The target was a periplasmic protein from Helicobacter, possibly a single domain of it.

Target sequence: MNRMNKNCLLIFLLLASLIAREKDASSNLFDLIDKGINREQELKEQEQKTRLKLAQSPLVALEIVPQETPYLEWQGARESYYLKVSAVVESVVILKIDINQGRSCSLYPTPKSVSLVRNQSVAYEILCENQPLWIEVSTNLGKRTFQF

Starting design, a 69-residue minibinder with four strands and a helix: MEEYTYKLNDNHDAVIVIAKMGKKLYLLLYLYNKDLDFHNQIAHASAEEEGYKAIMEVKEKIVEEFKKQ

The starting site had two parts: a strand surface around target Arg78, Tyr108, Glu125 and Leu127, and a stretch from target Leu29 to Lys44. All structures and binding outcomes here were computed predictions, not measurements. Mutations always refer to the binder, and each trial began from the best design so far.

Trial 1 was Lys23Arg+Tyr30Val. Loop residue Lys23 had grazed target Glu129, while Tyr30, on strand 3, lay against target Tyr108 and hydrogen-bonded to Glu125. For this variant, predicted affinity declined. No reliable pose emerged. Valine has neither the reach nor the hydroxyl of tyrosine, a plausible cause, although the two mutations were not separated.

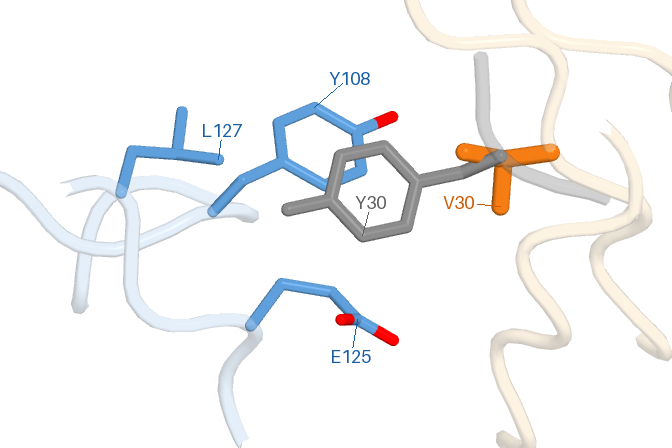
Tyr30Val beside target Tyr108, Glu125 and Leu127, with the old side chain gray, the new one orange and target residues blue. Dashes in these pictures mark polar contacts in a single prediction; the text goes by what most predictions agree on, which may be fewer bonds.

Trial 2 was Glu3Ser+Asn33Glu+Phe66Ser. On the strands, Glu3 had hydrogen-bonded to target Tyr108 and Asn33 to target Glu40; helix residue Phe66 rested on target Leu29, Phe30 and Ile33. The predicted outcome for engagement of the target was a loss. The binder could not be placed with confidence. Removing a large hydrophobic side chain or setting an acid beside target Glu40 might each have hurt.

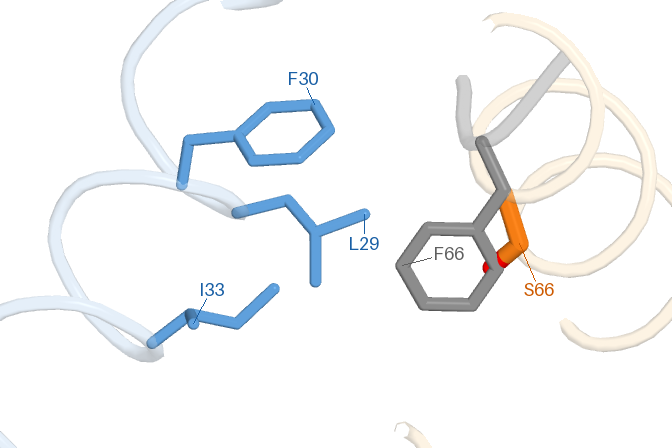
Phe66Ser, with the variant laid onto the earlier pose, beside target Leu29, Phe30 and Ile33.

Trial 3 was Met21Glu+His44Glu. Met21, on strand 2, had touched target Leu127 and Cys128, and His44, on strand 4, target Gln75 and Arg78. If I had to sum up the prediction in a word, it would be worse. The pose was uncertain, but a charge at position 21 probably suited its nonpolar neighbors poorly.

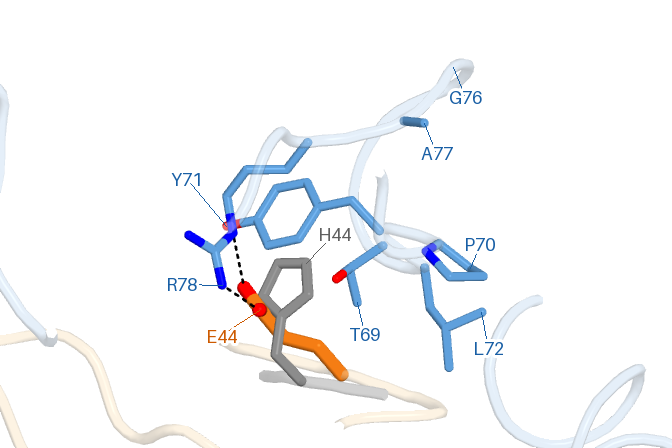
His44Glu near target Pro70, Tyr71, Leu72 and Arg78.

Trial 4, Met21Gln+Phe38Ser+His44Glu, changed the same two positions along with Phe38, which had leaned from strand 4 onto target Leu43 and Lys44. Modeled binding deteriorated. Again there was no dependable pose. Two hydrophobic contact residues had become polar, which may have outweighed any effect of Glu44.

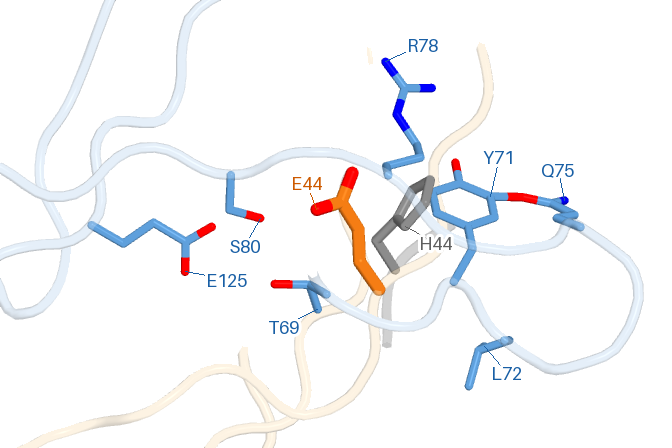
His44Glu near target Gln75, Arg78, Ser80 and Glu125.

Trial 5 was Asn40Lys+Gln41Lys+His44Glu, all on strand 4. Asn40 had touched target Leu43 and hydrogen-bonded to Gln67, Gln41 had bonded to target Arg78 and Glu125, and His44 lay against target Gln75 and Arg78. The variant's predicted affinity rose far above the best design so far, and it was carried forward.

The pose shifted, and binder Leu8 and His12 let go of target Ile33, Ile37 and Glu40. Lys41 formed a salt bridge with target Glu125 and a hydrogen bond to Ser80, Glu44 bridged to target Arg78, and Lys40 found no steady partner. Matching the target's neighboring charges with an opposite pair probably helped, even though each also sat near a like charge. His44Glu had appeared in two losing variants, so its companions evidently mattered.

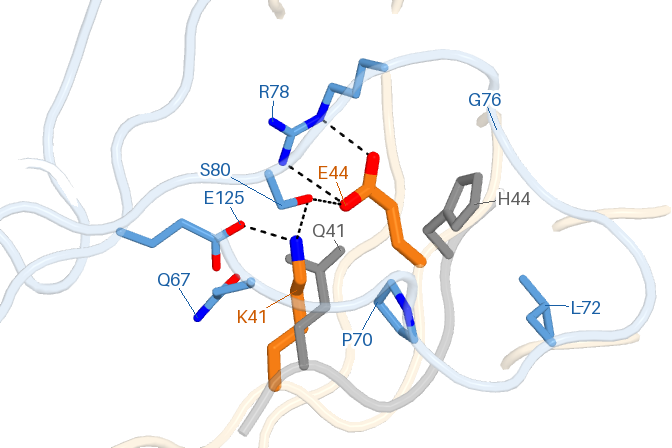
Gln41Lys and His44Glu with target Gln67, Arg78, Ser80 and Glu125.

Trial 6 was Asp13Ser+His39Tyr. Asp13, on strand 2, had no regular contact; His39, on strand 4, touched target Tyr108 and Pro109 and hydrogen-bonded to the former. Predicted affinity improved, and both mutations were kept. In another shifted pose, Tyr39 met the same two residues without that bond, Ser13 stayed free, and Lys41 no longer sat close to target Arg78. A larger ring against tyrosine and proline, or reduced repulsion, could explain the gain.

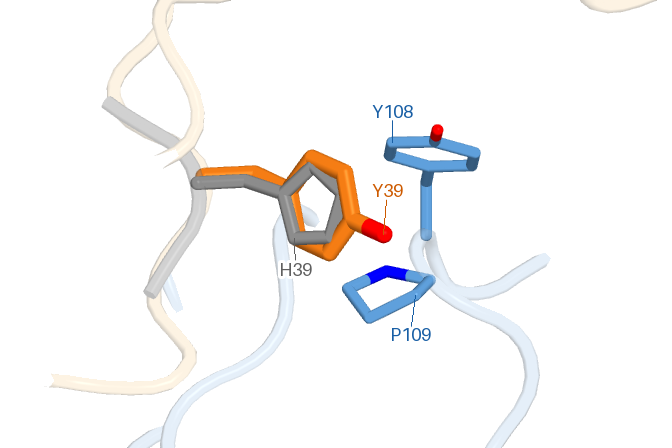
His39Tyr beside target Tyr108 and Pro109.

Trial 7 was Ala54Leu+Ile55Leu, at two helix positions that by now rested on target Leu72. The computed outcome was a large loss. The binder moved and both residues left Leu72, with Leu54 meeting target Leu9 instead. Lys41 also lost a backbone hydrogen bond to target Tyr82. The fit around target Leu72 perhaps had no room for extra bulk or different branching.

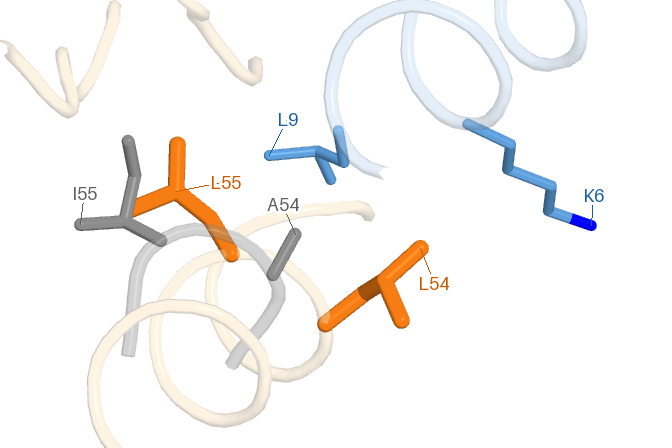
Ala54Leu and Ile55Leu, with the old binder laid onto the new pose, near target Lys6 and Leu9.

Trial 8 was Tyr30Arg+Ile42Val+Ser46Lys+Gly51Glu. Tyr30 had spanned target Tyr108 and Glu125. On strand 4, Ile42 brushed target Thr69 and Pro70, and Ser46 hydrogen-bonded to target Tyr71 and Glu73; helix residue Gly51 had a backbone bond to that same glutamate. In short, the prediction was much worse. No trustworthy pose remained. Losing the ring at 30 and adding an acid near target Glu73 were both possible causes.

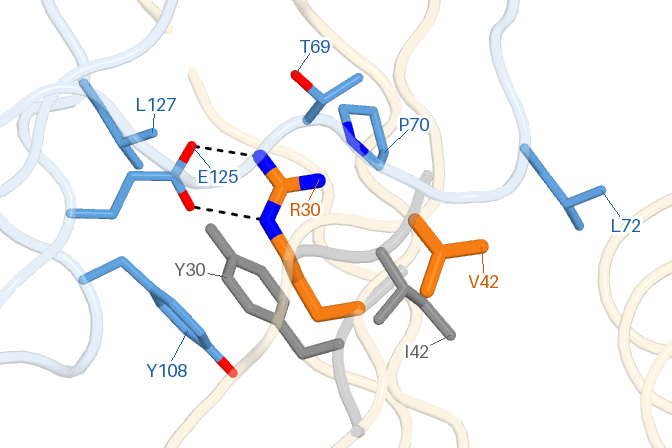
Tyr30Arg and Ile42Val with target Thr69, Pro70, Tyr108 and Glu125.

Trial 9 was Lys23Tyr+Ser46Leu. Lys23 had skimmed target Glu129, and Ser46 bonded to target Tyr71 and Glu73. Predicted binding remained comparable, and the mutations were not kept. Tyr23 made no lasting contact, while Leu46 lay against target Glu73 and retained the backbone bond to it. The serine hydroxyl therefore seemed dispensable, perhaps because packing compensated.

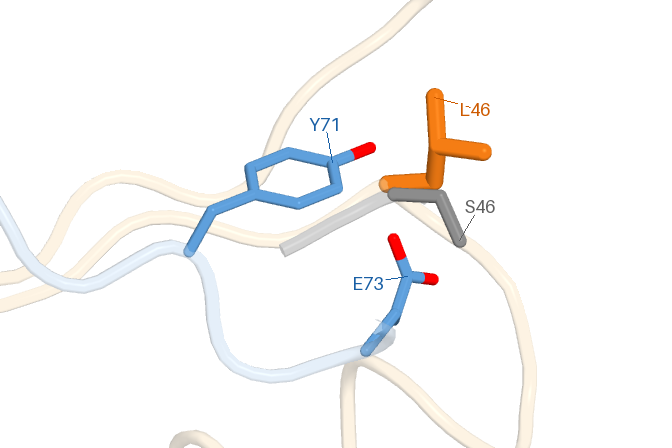
Ser46Leu beside target Tyr71 and Glu73.

Trial 10 was Tyr30Phe+Phe38Tyr+Ala45Leu+Ile55Val. Tyr30 had hydrogen-bonded to target Glu125, Phe38 now sat on target Tyr82 and Ala123, Ala45 on strand 4 grazed target Tyr71 and Glu73, and Ile55 met target Leu72. Expected affinity sank far below the best design so far. The complex could not be modeled confidently. Phenylalanine cannot supply the bond to target Glu125, but the three other changes in size could also have been responsible.

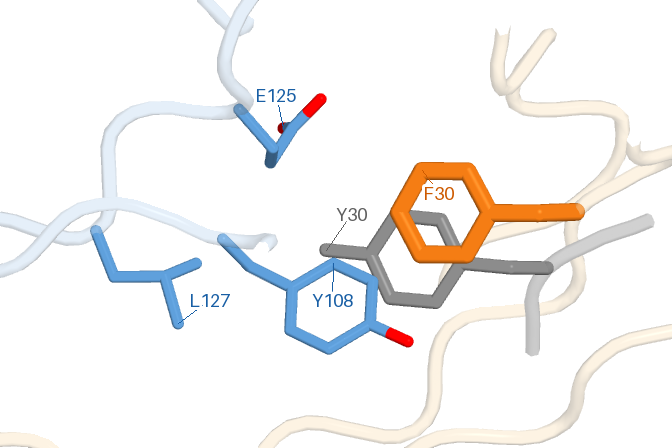
Tyr30Phe beside target Tyr108, Glu125 and Leu127.

Trial 11 was Leu28Phe+Lys40Phe+Ala45Val+Ser46Pro. Leu28, on strand 3, had rested on target Leu127, Lys40 lightly touched target Gln67 and Tyr82, and Ala45 and Ser46 adjoined target Tyr71 and Glu73. For this variant, modeled affinity declined. Phe28 still reached target Leu127, but Phe40 and Pro46 had no steady partners, and Lys41 lost its backbone bond to target Tyr82. Proline lacks a backbone NH, which may explain why it lost a contact that leucine had preserved.

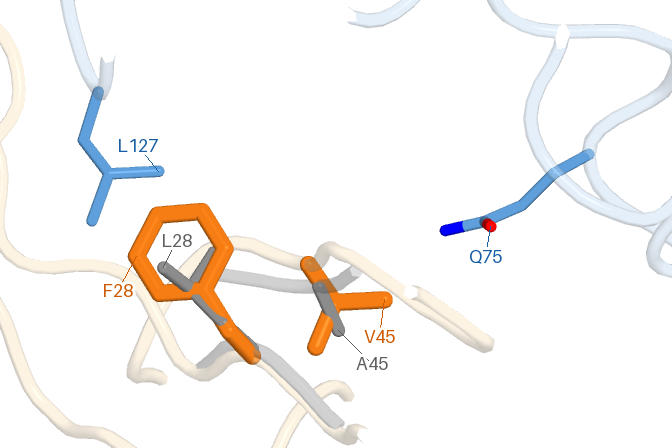
Ala45Val and Leu28Phe, with the old binder laid onto the new pose, near target Gln75 and Leu127.

Trial 12 was Val15Ile+Leu36Ser+Glu48Ser+Lys59Phe. Val15, on strand 2, had just reached target Tyr108; loop residues Leu36 and Glu48 and helix residue Lys59 had no stable contacts. The predicted outcome was an improvement, and all four were carried forward. Ser48 gained a hydrogen bond to target Glu73, the other three were no more engaged than before, and Lys41 lost its bond to target Ser80. Replacing an acid with a small donor near a target glutamate was a likely benefit, though it was not isolated.

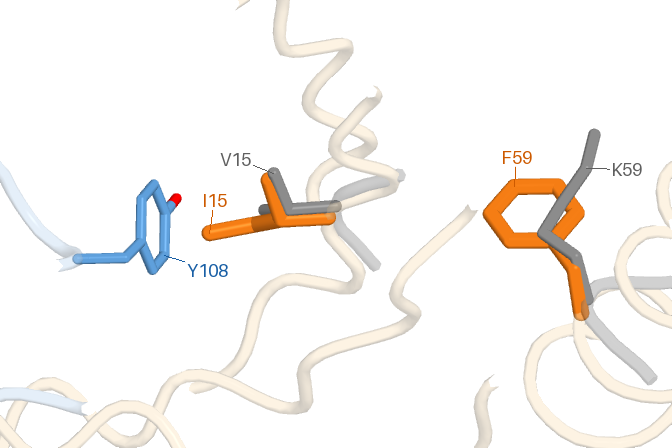
Val15Ile and Lys59Phe, shown with target Tyr108.

Trial 13 was Glu3Tyr+Ile42Asn+Glu50Asn. Glu3 had bonded to target Tyr108, Ile42 brushed target Thr69 and Pro70, and Glu50, on the helix, sat near the like charge of target Glu73. Put briefly, predicted binding was far worse. No pose was convincing. Any relief of repulsion was apparently outweighed, perhaps by losing the Glu3 bond or by placing asparagine, a poor strand former, in strand 4.

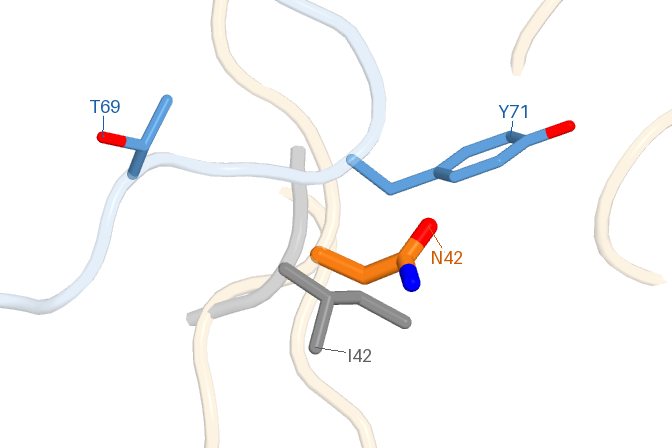
Ile42Asn near target Thr69 and Tyr71.

Trial 14 was Tyr26Phe+Tyr39His+Ser48Thr. Tyr26, on strand 3, had lain against target Tyr71 and Arg78. Tyr39 touched target Tyr108 and Pro109 with a backbone bond to Tyr82, and Ser48 bonded to target Glu73. Computed binding deteriorated sharply. Each position shed a target contact: Phe26 with Tyr71, His39 with Tyr82 and Thr48 with Glu73. Lys41 and Ser46 lost backbone bonds too, suggesting that these conservative swaps together loosened strand 4 from the target.

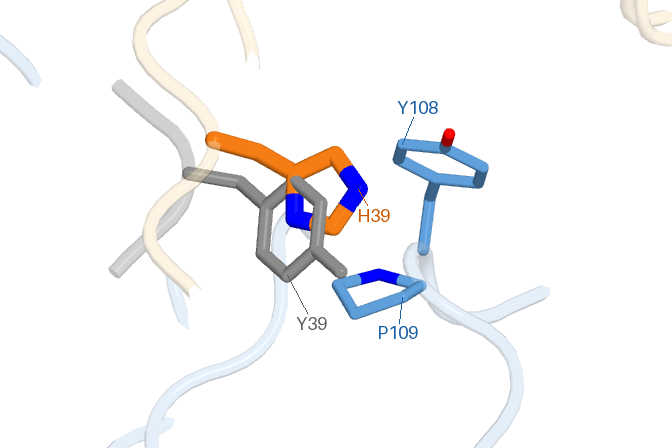
Tyr39His beside target Tyr108 and Pro109.

Trial 15 was Lys40Glu+Lys41Gln+Ile42Leu+Ala43Ile, along strand 4. Lys40 and Ile42 had made only glancing contacts, Lys41 bridged to target Glu125, and Ala43 sat on target Leu72. Predicted affinity fell far below the best design so far. In the shifted pose, Glu40 reached target Pro70 and Tyr71, and Gln41 replaced the salt bridge with a hydrogen bond. Ile43 left target Leu72, and Glu44 lost backbone pairing with target Pro70. Lost charge at 41 and crowding at 43 were plausible reasons.

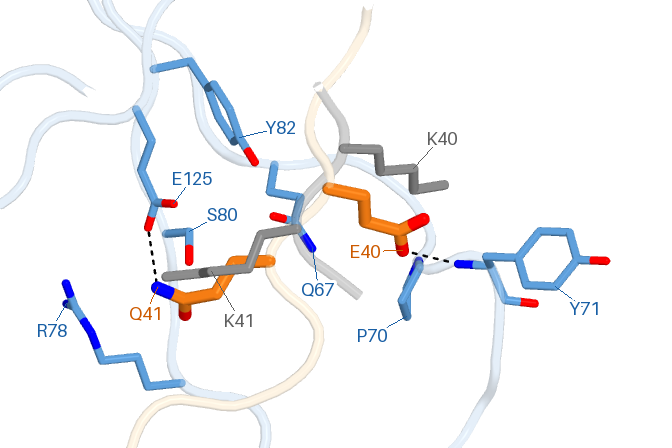
Lys41Gln and Lys40Glu with target Gln67, Pro70, Tyr71, Ser80 and Glu125.

Trial 16 was Tyr30Lys+Lys41His+Glu44Ser. Tyr30 and Lys41 had both engaged target Glu125, while Glu44 bridged to target Arg78 and paired with the backbone of Pro70 and Leu72. Modeled affinity declined steeply. The binder moved, His41 touched only target Gln67, and Ser44 scarcely reached target Ala77 and Arg78. Lys30 took over the bridge to target Glu125, which apparently could not replace the arrangement on strand 4.

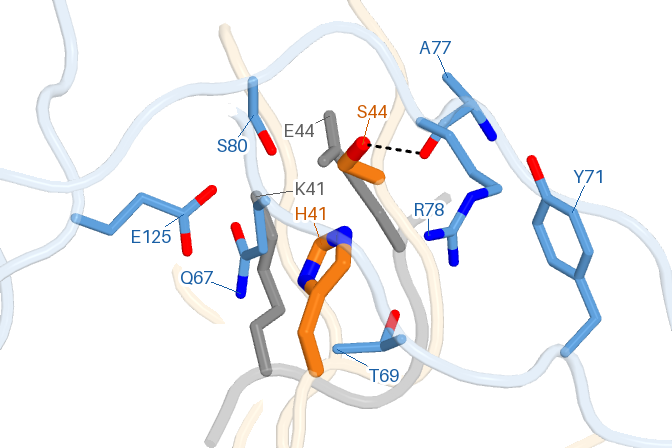
Lys41His and Glu44Ser with target Gln67, Ala77, Arg78 and Glu125.

Trial 17 was Val17Tyr+Ile42Trp+Glu44Asp+Ser46His. Val17, on strand 2, had touched target Tyr108; the other three ran along target Thr69 to Glu73, with Glu44 also reaching target Arg78. The predicted outcome was a large loss. The pose changed, with Tyr17 on target Tyr108 and Leu127 and Trp42 on target Pro70 and Tyr71. Asp44 kept the salt bridge but lost backbone pairing and lay near target Glu125, while His46 disengaged. Added aromatic packing seemingly did not make up for the lost backbone bonds.

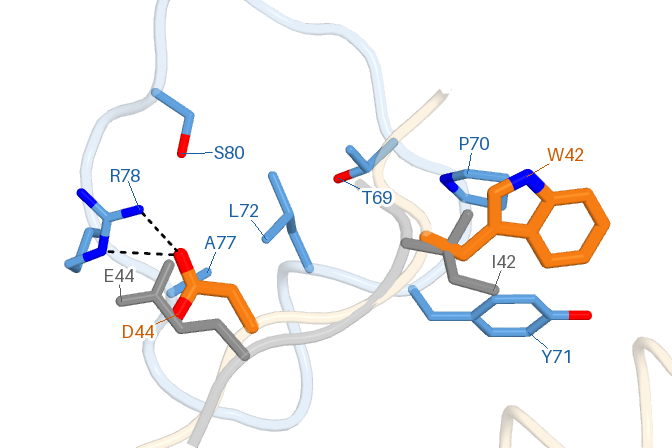
Glu44Asp and Ile42Trp with target Pro70, Tyr71, Leu72 and Arg78.

The best design overall came from trial 12 and was predicted to bind far better than the start. It carried Asn40Lys+Gln41Lys+His44Glu, Asp13Ser+His39Tyr and Val15Ile+Leu36Ser+Glu48Ser+Lys59Phe.

Final sequence: MEEYTYKLNDNHSAIIVIAKMGKKLYLLLYLYNKDSDFYKKIAEASASEEGYKAIMEVFEKIVEEFKKQ

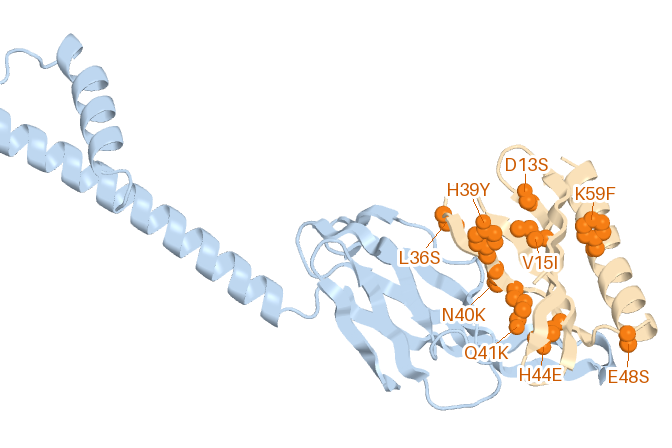
The whole final complex, with the target pale blue, the binder pale orange and side chains that differ from the start as orange spheres.

The predictions favored a binder whose strand 4 paired with the target backbone at Pro70 and Leu72 and presented complementary charges: Lys41 for target Glu125 and Glu44 for target Arg78. Aromatic side chains surrounded this core, with Tyr26 on target Tyr71 and Arg78, Tyr30 on target Tyr108 and Glu125, Phe38 on target Tyr82 and Ala123, and Tyr39 on target Tyr108 and Pro109. Nonpolar Met1, Met21 and Leu28 covered target Leu127, while small Ala43 and Ala54 joined Ile55 and Val58 around target Leu72. Glu3 hydrogen-bonded to target Tyr108, and Ser46 and Ser48 to target Glu73, although leucine was tolerated at 46.

The predictions disfavored variants that replaced Tyr30, made position 21 polar, enlarged the alanines at 43, 45 or 54, put proline at 46, removed the charge of Lys41 or shortened Glu44. Every trial combined mutations, so each of these preferences remained an inference.